Side chains at the interface of a minibinder and a TIGR00725 family protein

The surface this binder covers is a largely hydrophobic stretch of helix and the loops beside it. It belongs to a TIGR00725 family protein from Fibrobacterota, and the sequence here may be one domain of that protein. All structures and binding outcomes below are computed, and none comes from an experiment.

Target sequence: MSNQLPVIGVIGGHNASTGNLDLAYEVGQHIAARGAVLACGGLDGIMEAASRGAFENGGTVLGILPGSSKGDANPYVTIAIPTSLGISRNMQVVNASDVIIAFPGAYGTLSEIALALASDKTVICFPGTWDIKRIGIVDLAKFKEAFDARMAIGFALDAIRVATSRL

Starting design, a helical minibinder of 84 residues: STRAAINKLKSRYAAVGPEGAREAVDESLRTAGSIFAENGRLSELEGLMKQFRKEINKDPSADAAKAIILFLIVLLEKLEKKNQ

In the starting model, the binder's fourth helix runs along target residues Tyr107, Leu110, Ala114 and Leu117, while its third helix meets the target loop from Trp130 to Ile137. Each variant makes one swap in the binder and is compared with the template, meaning the best design so far.

How does swapping Leu42 to Glu affect affinity for the target?

Prediction: No discernible effect. Position 42 is on the third helix, and neither leucine nor glutamate makes steady contact with the target from there, which probably explains why the new charge is tolerated. The starting design remains the template.

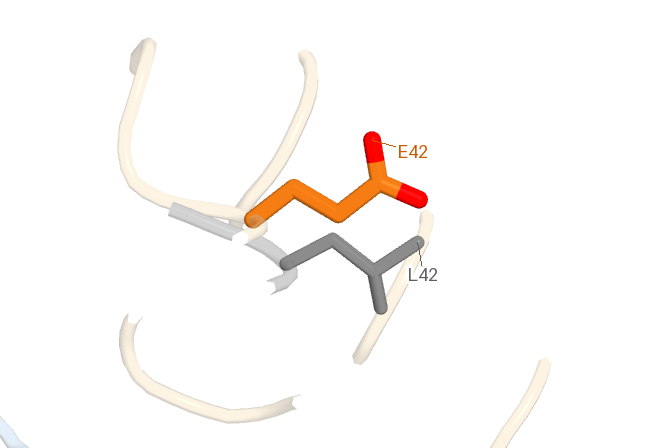
Leu42 to Glu, with the old side chain gray and the new one orange; target residues, blue in close-ups, are too distant to appear here. These views use one predicted model apiece and draw its polar contacts as dashes; the discussion ignores those that don't recur across predictions.

Does Leu48 to Gly make binding tighter, looser or the same?

Prediction: About the same. Leucine on the third helix rests against the target's Trp130, and glycine gives up that contact. Other contacts shift in both directions: binder Phe71 gains target Ile135, for example, while binder Leu79 loses target Ile137. These changes may offset one another. The template keeps leucine.

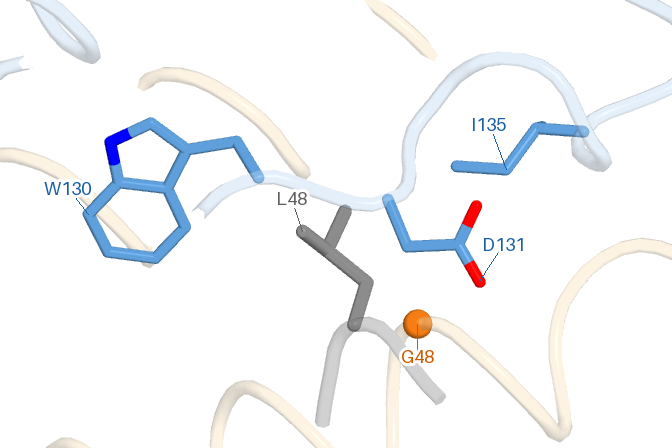
Leu48 to Gly, beside target residues Trp130, Asp131 and Ile135.

Is Val74 to Ser a favorable change for binding?

Prediction: No, strongly unfavorable. Valine on the fourth helix covers the target's Ala114 and Ala118, whereas serine only grazes Ala114. Alanine methyl groups offer a hydroxyl no partner, so the swap probably trades a snug hydrophobic fit for a poorly satisfied polar group.

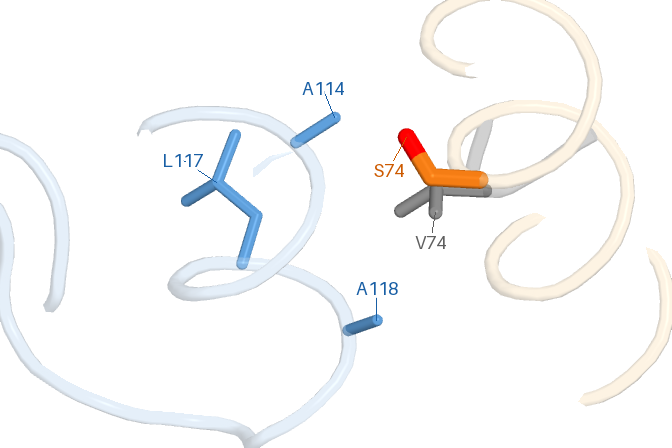
Val74 to Ser, with target residues Ala114, Leu117 and Ala118.

Is the Leu70 to Ile variant likely to gain or lose affinity?

Prediction: Likely to lose affinity. Leucine on the fourth helix touches the target's Ala114, while isoleucine meets the more polar Ser111 instead. The two side chains are the same size, but isoleucine branches closer to the backbone, which suggests that shape matters here.

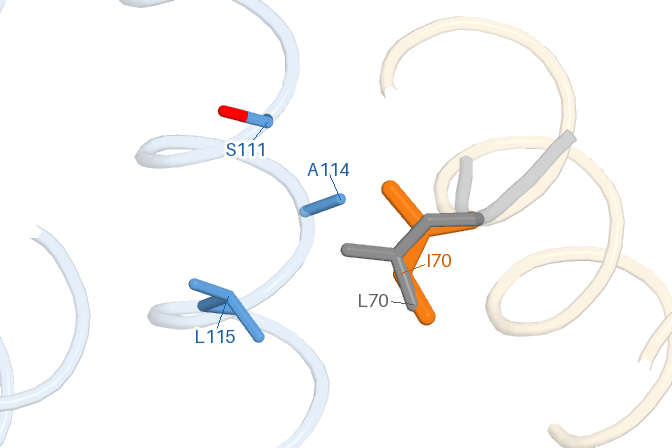
Leu70 to Ile, near target residues Ser111, Ala114 and Leu115.

What does Phe52 to Ile do to affinity?

Prediction: Affinity decreases. From the third helix, phenylalanine lies against the target's Leu110 and Trp130. Isoleucine keeps only a faint contact with Trp130, perhaps because it is too short to span the pair. A new backbone hydrogen bond from binder Ile56 to target Tyr107 does not appear to compensate.

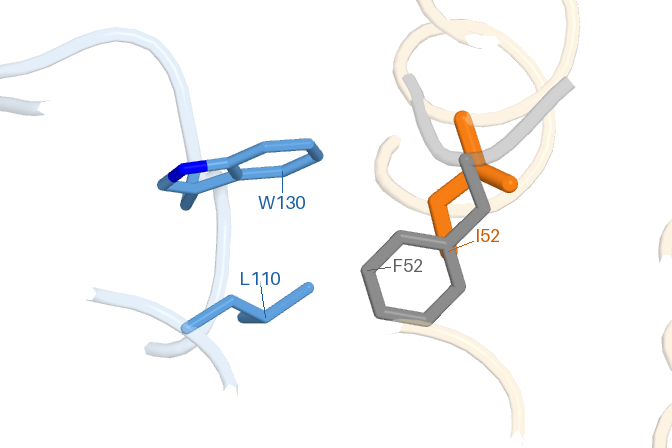
Phe52 to Ile, with target residues Leu110 and Trp130.

What is the verdict on Lys82 to Met: tighter, looser or the same?

Prediction: Much the same. Near the end of the fourth helix, both side chains lean on the target's Ile137. Methionine plausibly does what the hydrocarbon stem of lysine already does, and removing the charge brings no clear benefit. The template is unchanged.

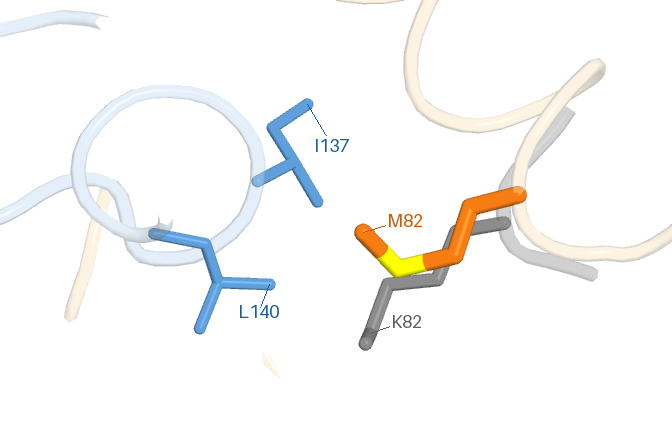
Lys82 to Met, near target residues Ile137 and Leu140.

Would Phe71 to Val be good for binding?

Prediction: No, it is unfavorable. This fourth-helix phenylalanine sits among the target's Leu110, Ala114, Leu117 and Ile132, linking helix and loop. Valine reaches only Leu110 and probably leaves much of that hydrophobic space empty. Binder Leu48 and Gln51 also lose packing against the target loop.

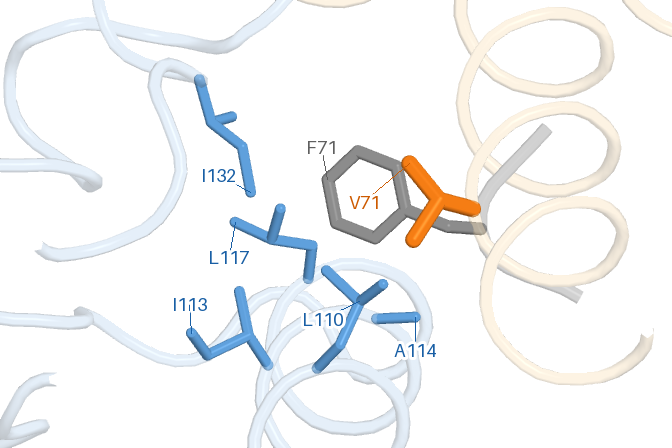
Phe71 to Val, among target residues Leu110, Ile113, Ala114, Leu117 and Ile132.

Should we expect Leu75 to Lys to gain or lose affinity?

Prediction: A large loss is likely. Leucine on the fourth helix contacts the target's Ile135. The lysine variant cannot be placed reliably on the target, so its contacts are unknown. A reasonable inference is that burying a charge against this hydrophobic loop is costly.

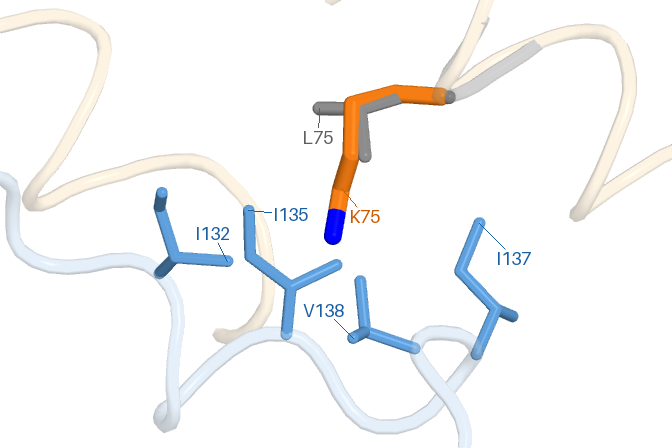
Leu75 to Lys, laid onto the earlier design's pose, with target residues Ile132, Ile135, Ile137 and Val138.

How does affinity respond to Leu48 to Tyr?

Prediction: Affinity falls. Tyrosine exchanges leucine's contact with target Trp130 for one with Ile135, and hydrogen bonds to the target backbone at Asp131. Meanwhile binder Gln51 loses its own bond to that backbone, and binder Glu55 comes off Trp130. Since glycine is tolerated here, the trouble is probably a bulky ring disturbing its neighbors.

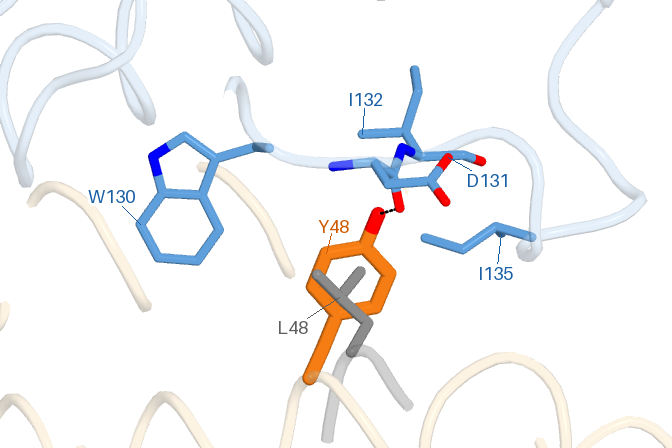
Leu48 to Tyr, with target residues Trp130, Asp131, Ile132 and Ile135.

Is binding tighter, looser or the same with Phe52 to Met?

Prediction: Tighter. Methionine only brushes the target's Leu110 and Trp130, where the ring makes fuller contact, but binder Leu48 now reaches target Ile135 and binder Ala67 reaches target Ser111. A flexible, unbranched chain may let the surrounding interface settle in a way that isoleucine does not. This variant becomes the template.

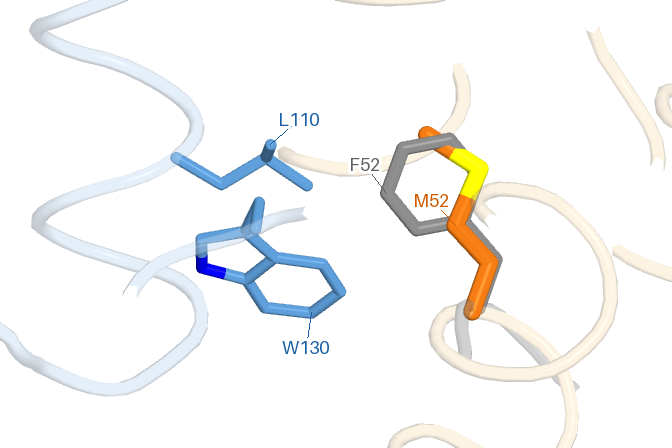
Phe52 to Met, beside target residues Leu110 and Trp130.

Does Met52 to Tyr count as a favorable swap?

Prediction: No, it is unfavorable by a wide margin. Tyrosine restores close packing against the target's Leu110 and Trp130, yet binder Gln51 loses both its packing and its hydrogen bond with target Asp131. The rigid ring and added hydroxyl may be hard to accommodate. More contact at one position need not improve the whole interface.

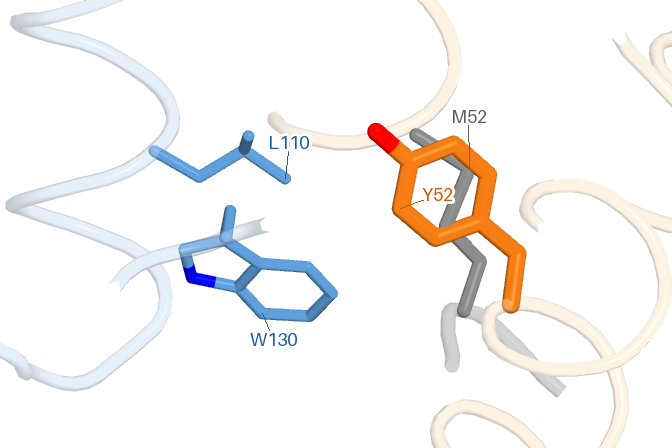
Met52 to Tyr, with target residues Leu110 and Trp130.

Is Lys82 to Ala more likely to raise or lower affinity?

Prediction: Likely to raise it. Lysine rests on the target's Ile137, while alanine hardly reaches it, so the contacts do not explain the gain. With methionine neutral here, small size or alanine's preference for helices seems a likelier cause than charge removal alone. The template now carries Met52 and Ala82.

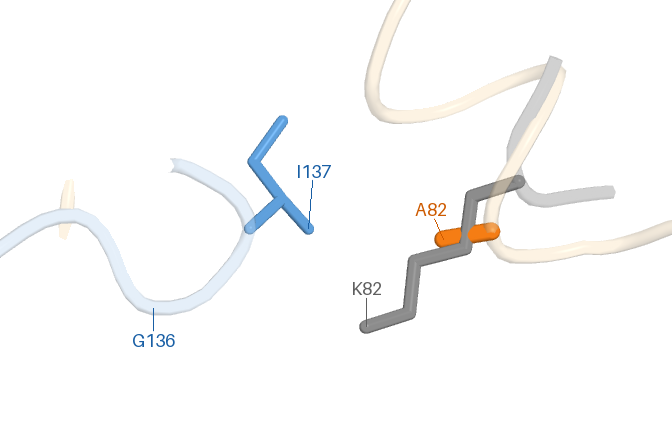
Lys82 to Ala, near target residues Gly136 and Ile137.

What effect does Ala67 to Asn have on affinity?

Prediction: Affinity decreases sharply. Alanine on the fourth helix fits against the target's Tyr107 and Ser111. Asparagine keeps both contacts and adds hydrogen bonds to Ser111 and the backbone of Tyr107. However, binder Leu70 loses target Ala114, and binder Leu48 loses target Ile135. The larger side chain may disrupt packing, and its new bonds may merely replace those it would make with water.

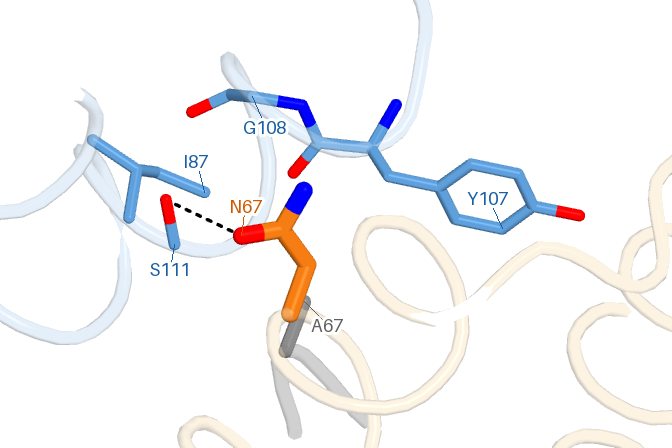
Ala67 to Asn, with target residues Ile87, Tyr107, Gly108 and Ser111.

Tighter, looser or the same: where does Phe71 to Met leave binding?

Prediction: Much tighter. In the current template, phenylalanine contacts the target's Leu110, Ile113, Ala114 and Ile132. Methionine keeps them all and adds Leu117, while binder Leu48 gains target Ile132 and binder Glu55 gains target Ala106. It seems to offer the reach that valine lacks, with more freedom than a ring to follow the surface. Met71 joins the template.

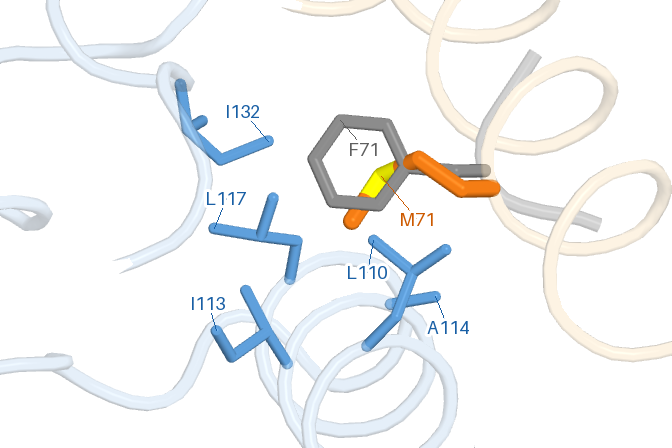
Phe71 to Met, among target residues Leu110, Ile113, Ala114, Leu117 and Ile132.

Is Asp59 to Glu a helpful change for binding?

Prediction: Neutral, neither helpful nor harmful. Aspartate, in the loop between the third and fourth helices, just skims the target's Tyr107 in this template, and glutamate makes no lasting contact. Binder Glu55 also loses its hold on Tyr107, with no evident cost. The template keeps aspartate.

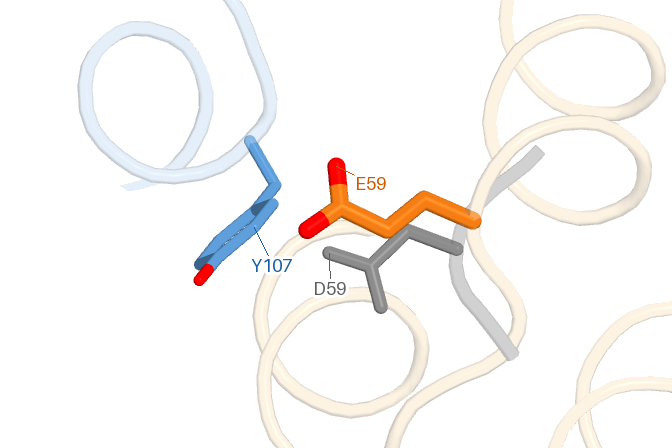
Asp59 to Glu, near target residue Tyr107.

Does the Ala15 to Lys variant stand to gain or lose affinity?

Prediction: Likely neither; affinity probably holds. Position 15 lies on the first helix, where neither residue engages the target, so there is presumably room for a long, charged side chain. The swap is not carried forward.

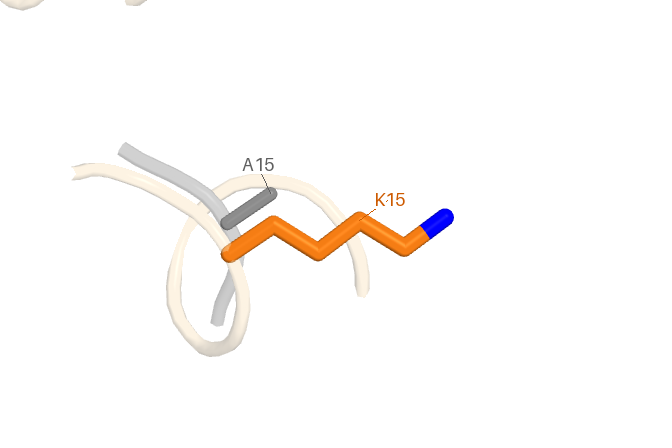
Ala15 to Lys, with no target residue close enough to be drawn.

What happens to affinity with Leu48 to Arg?

Prediction: Affinity drops steeply. In the template, leucine lies against the target's Trp130 and Ile132. With arginine, the model finds no trustworthy arrangement of the complex, leaving no new contacts to interpret. Taken with glycine and tyrosine, this suggests that the site copes with lost volume better than with a large polar or charged group.

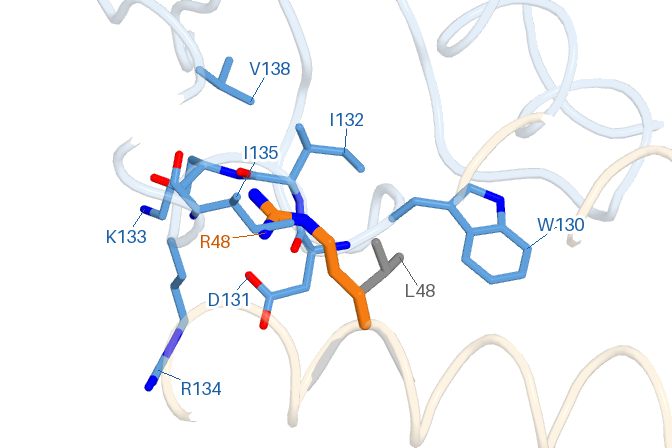
Leu48 to Arg, laid onto the earlier design's pose, with target residues including Trp130, Asp131, Ile132 and Ile135.

The best design overall combines Phe52 to Met, Lys82 to Ala and Phe71 to Met. It is predicted to bind far better than the starting design, and its interface is modelled with confidence.

Final sequence: STRAAINKLKSRYAAVGPEGAREAVDESLRTAGSIFAENGRLSELEGLMKQMRKEINKDPSADAAKAIILMLIVLLEKLEKANQ

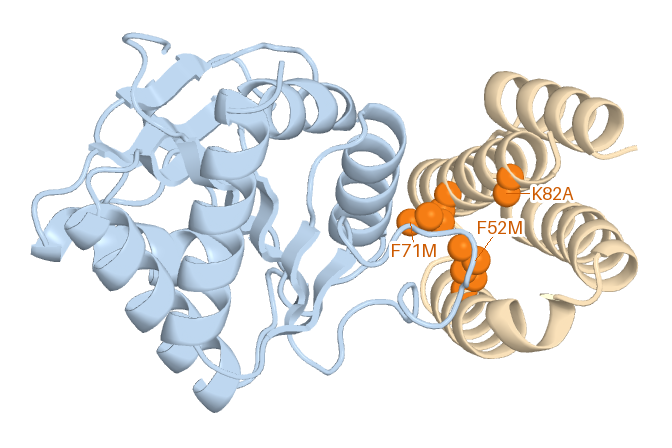
The whole final complex, with the target pale blue, the binder pale orange and the side chains that differ from the start as orange spheres.

For this target, the predictions favor a well-fitted hydrophobic face on the binder's fourth helix. At its center is Met71, long and flexible enough to span the target helix and Ile132. Around it, they favor a small Ala67 against target Tyr107 and Ser111, Leu70 and Val74 around target Ala114, and Leu75 against target Ile135. On the binder's third helix, methionine is the best residue tried at position 52, and at the edge of the interface alanine is preferred at position 82. Binder Glu44, Gln51, Glu55 and Lys78 supply hydrogen bonds to the target backbone, and binder Phe36 and Leu79 cover target Ile137, though no variant tests these directly.

The predictions disfavor lysine at binder position 75, large polar or charged residues at 48, and polar replacements at 67 and 74. Hydrophobicity alone is not enough either, since side chains that branch near the backbone fare worse at 52, 70 and 71. The charges tried away from the interface make little difference, and extra hydrogen bonds or aromatic contacts are not favored when they come at the expense of neighboring packing.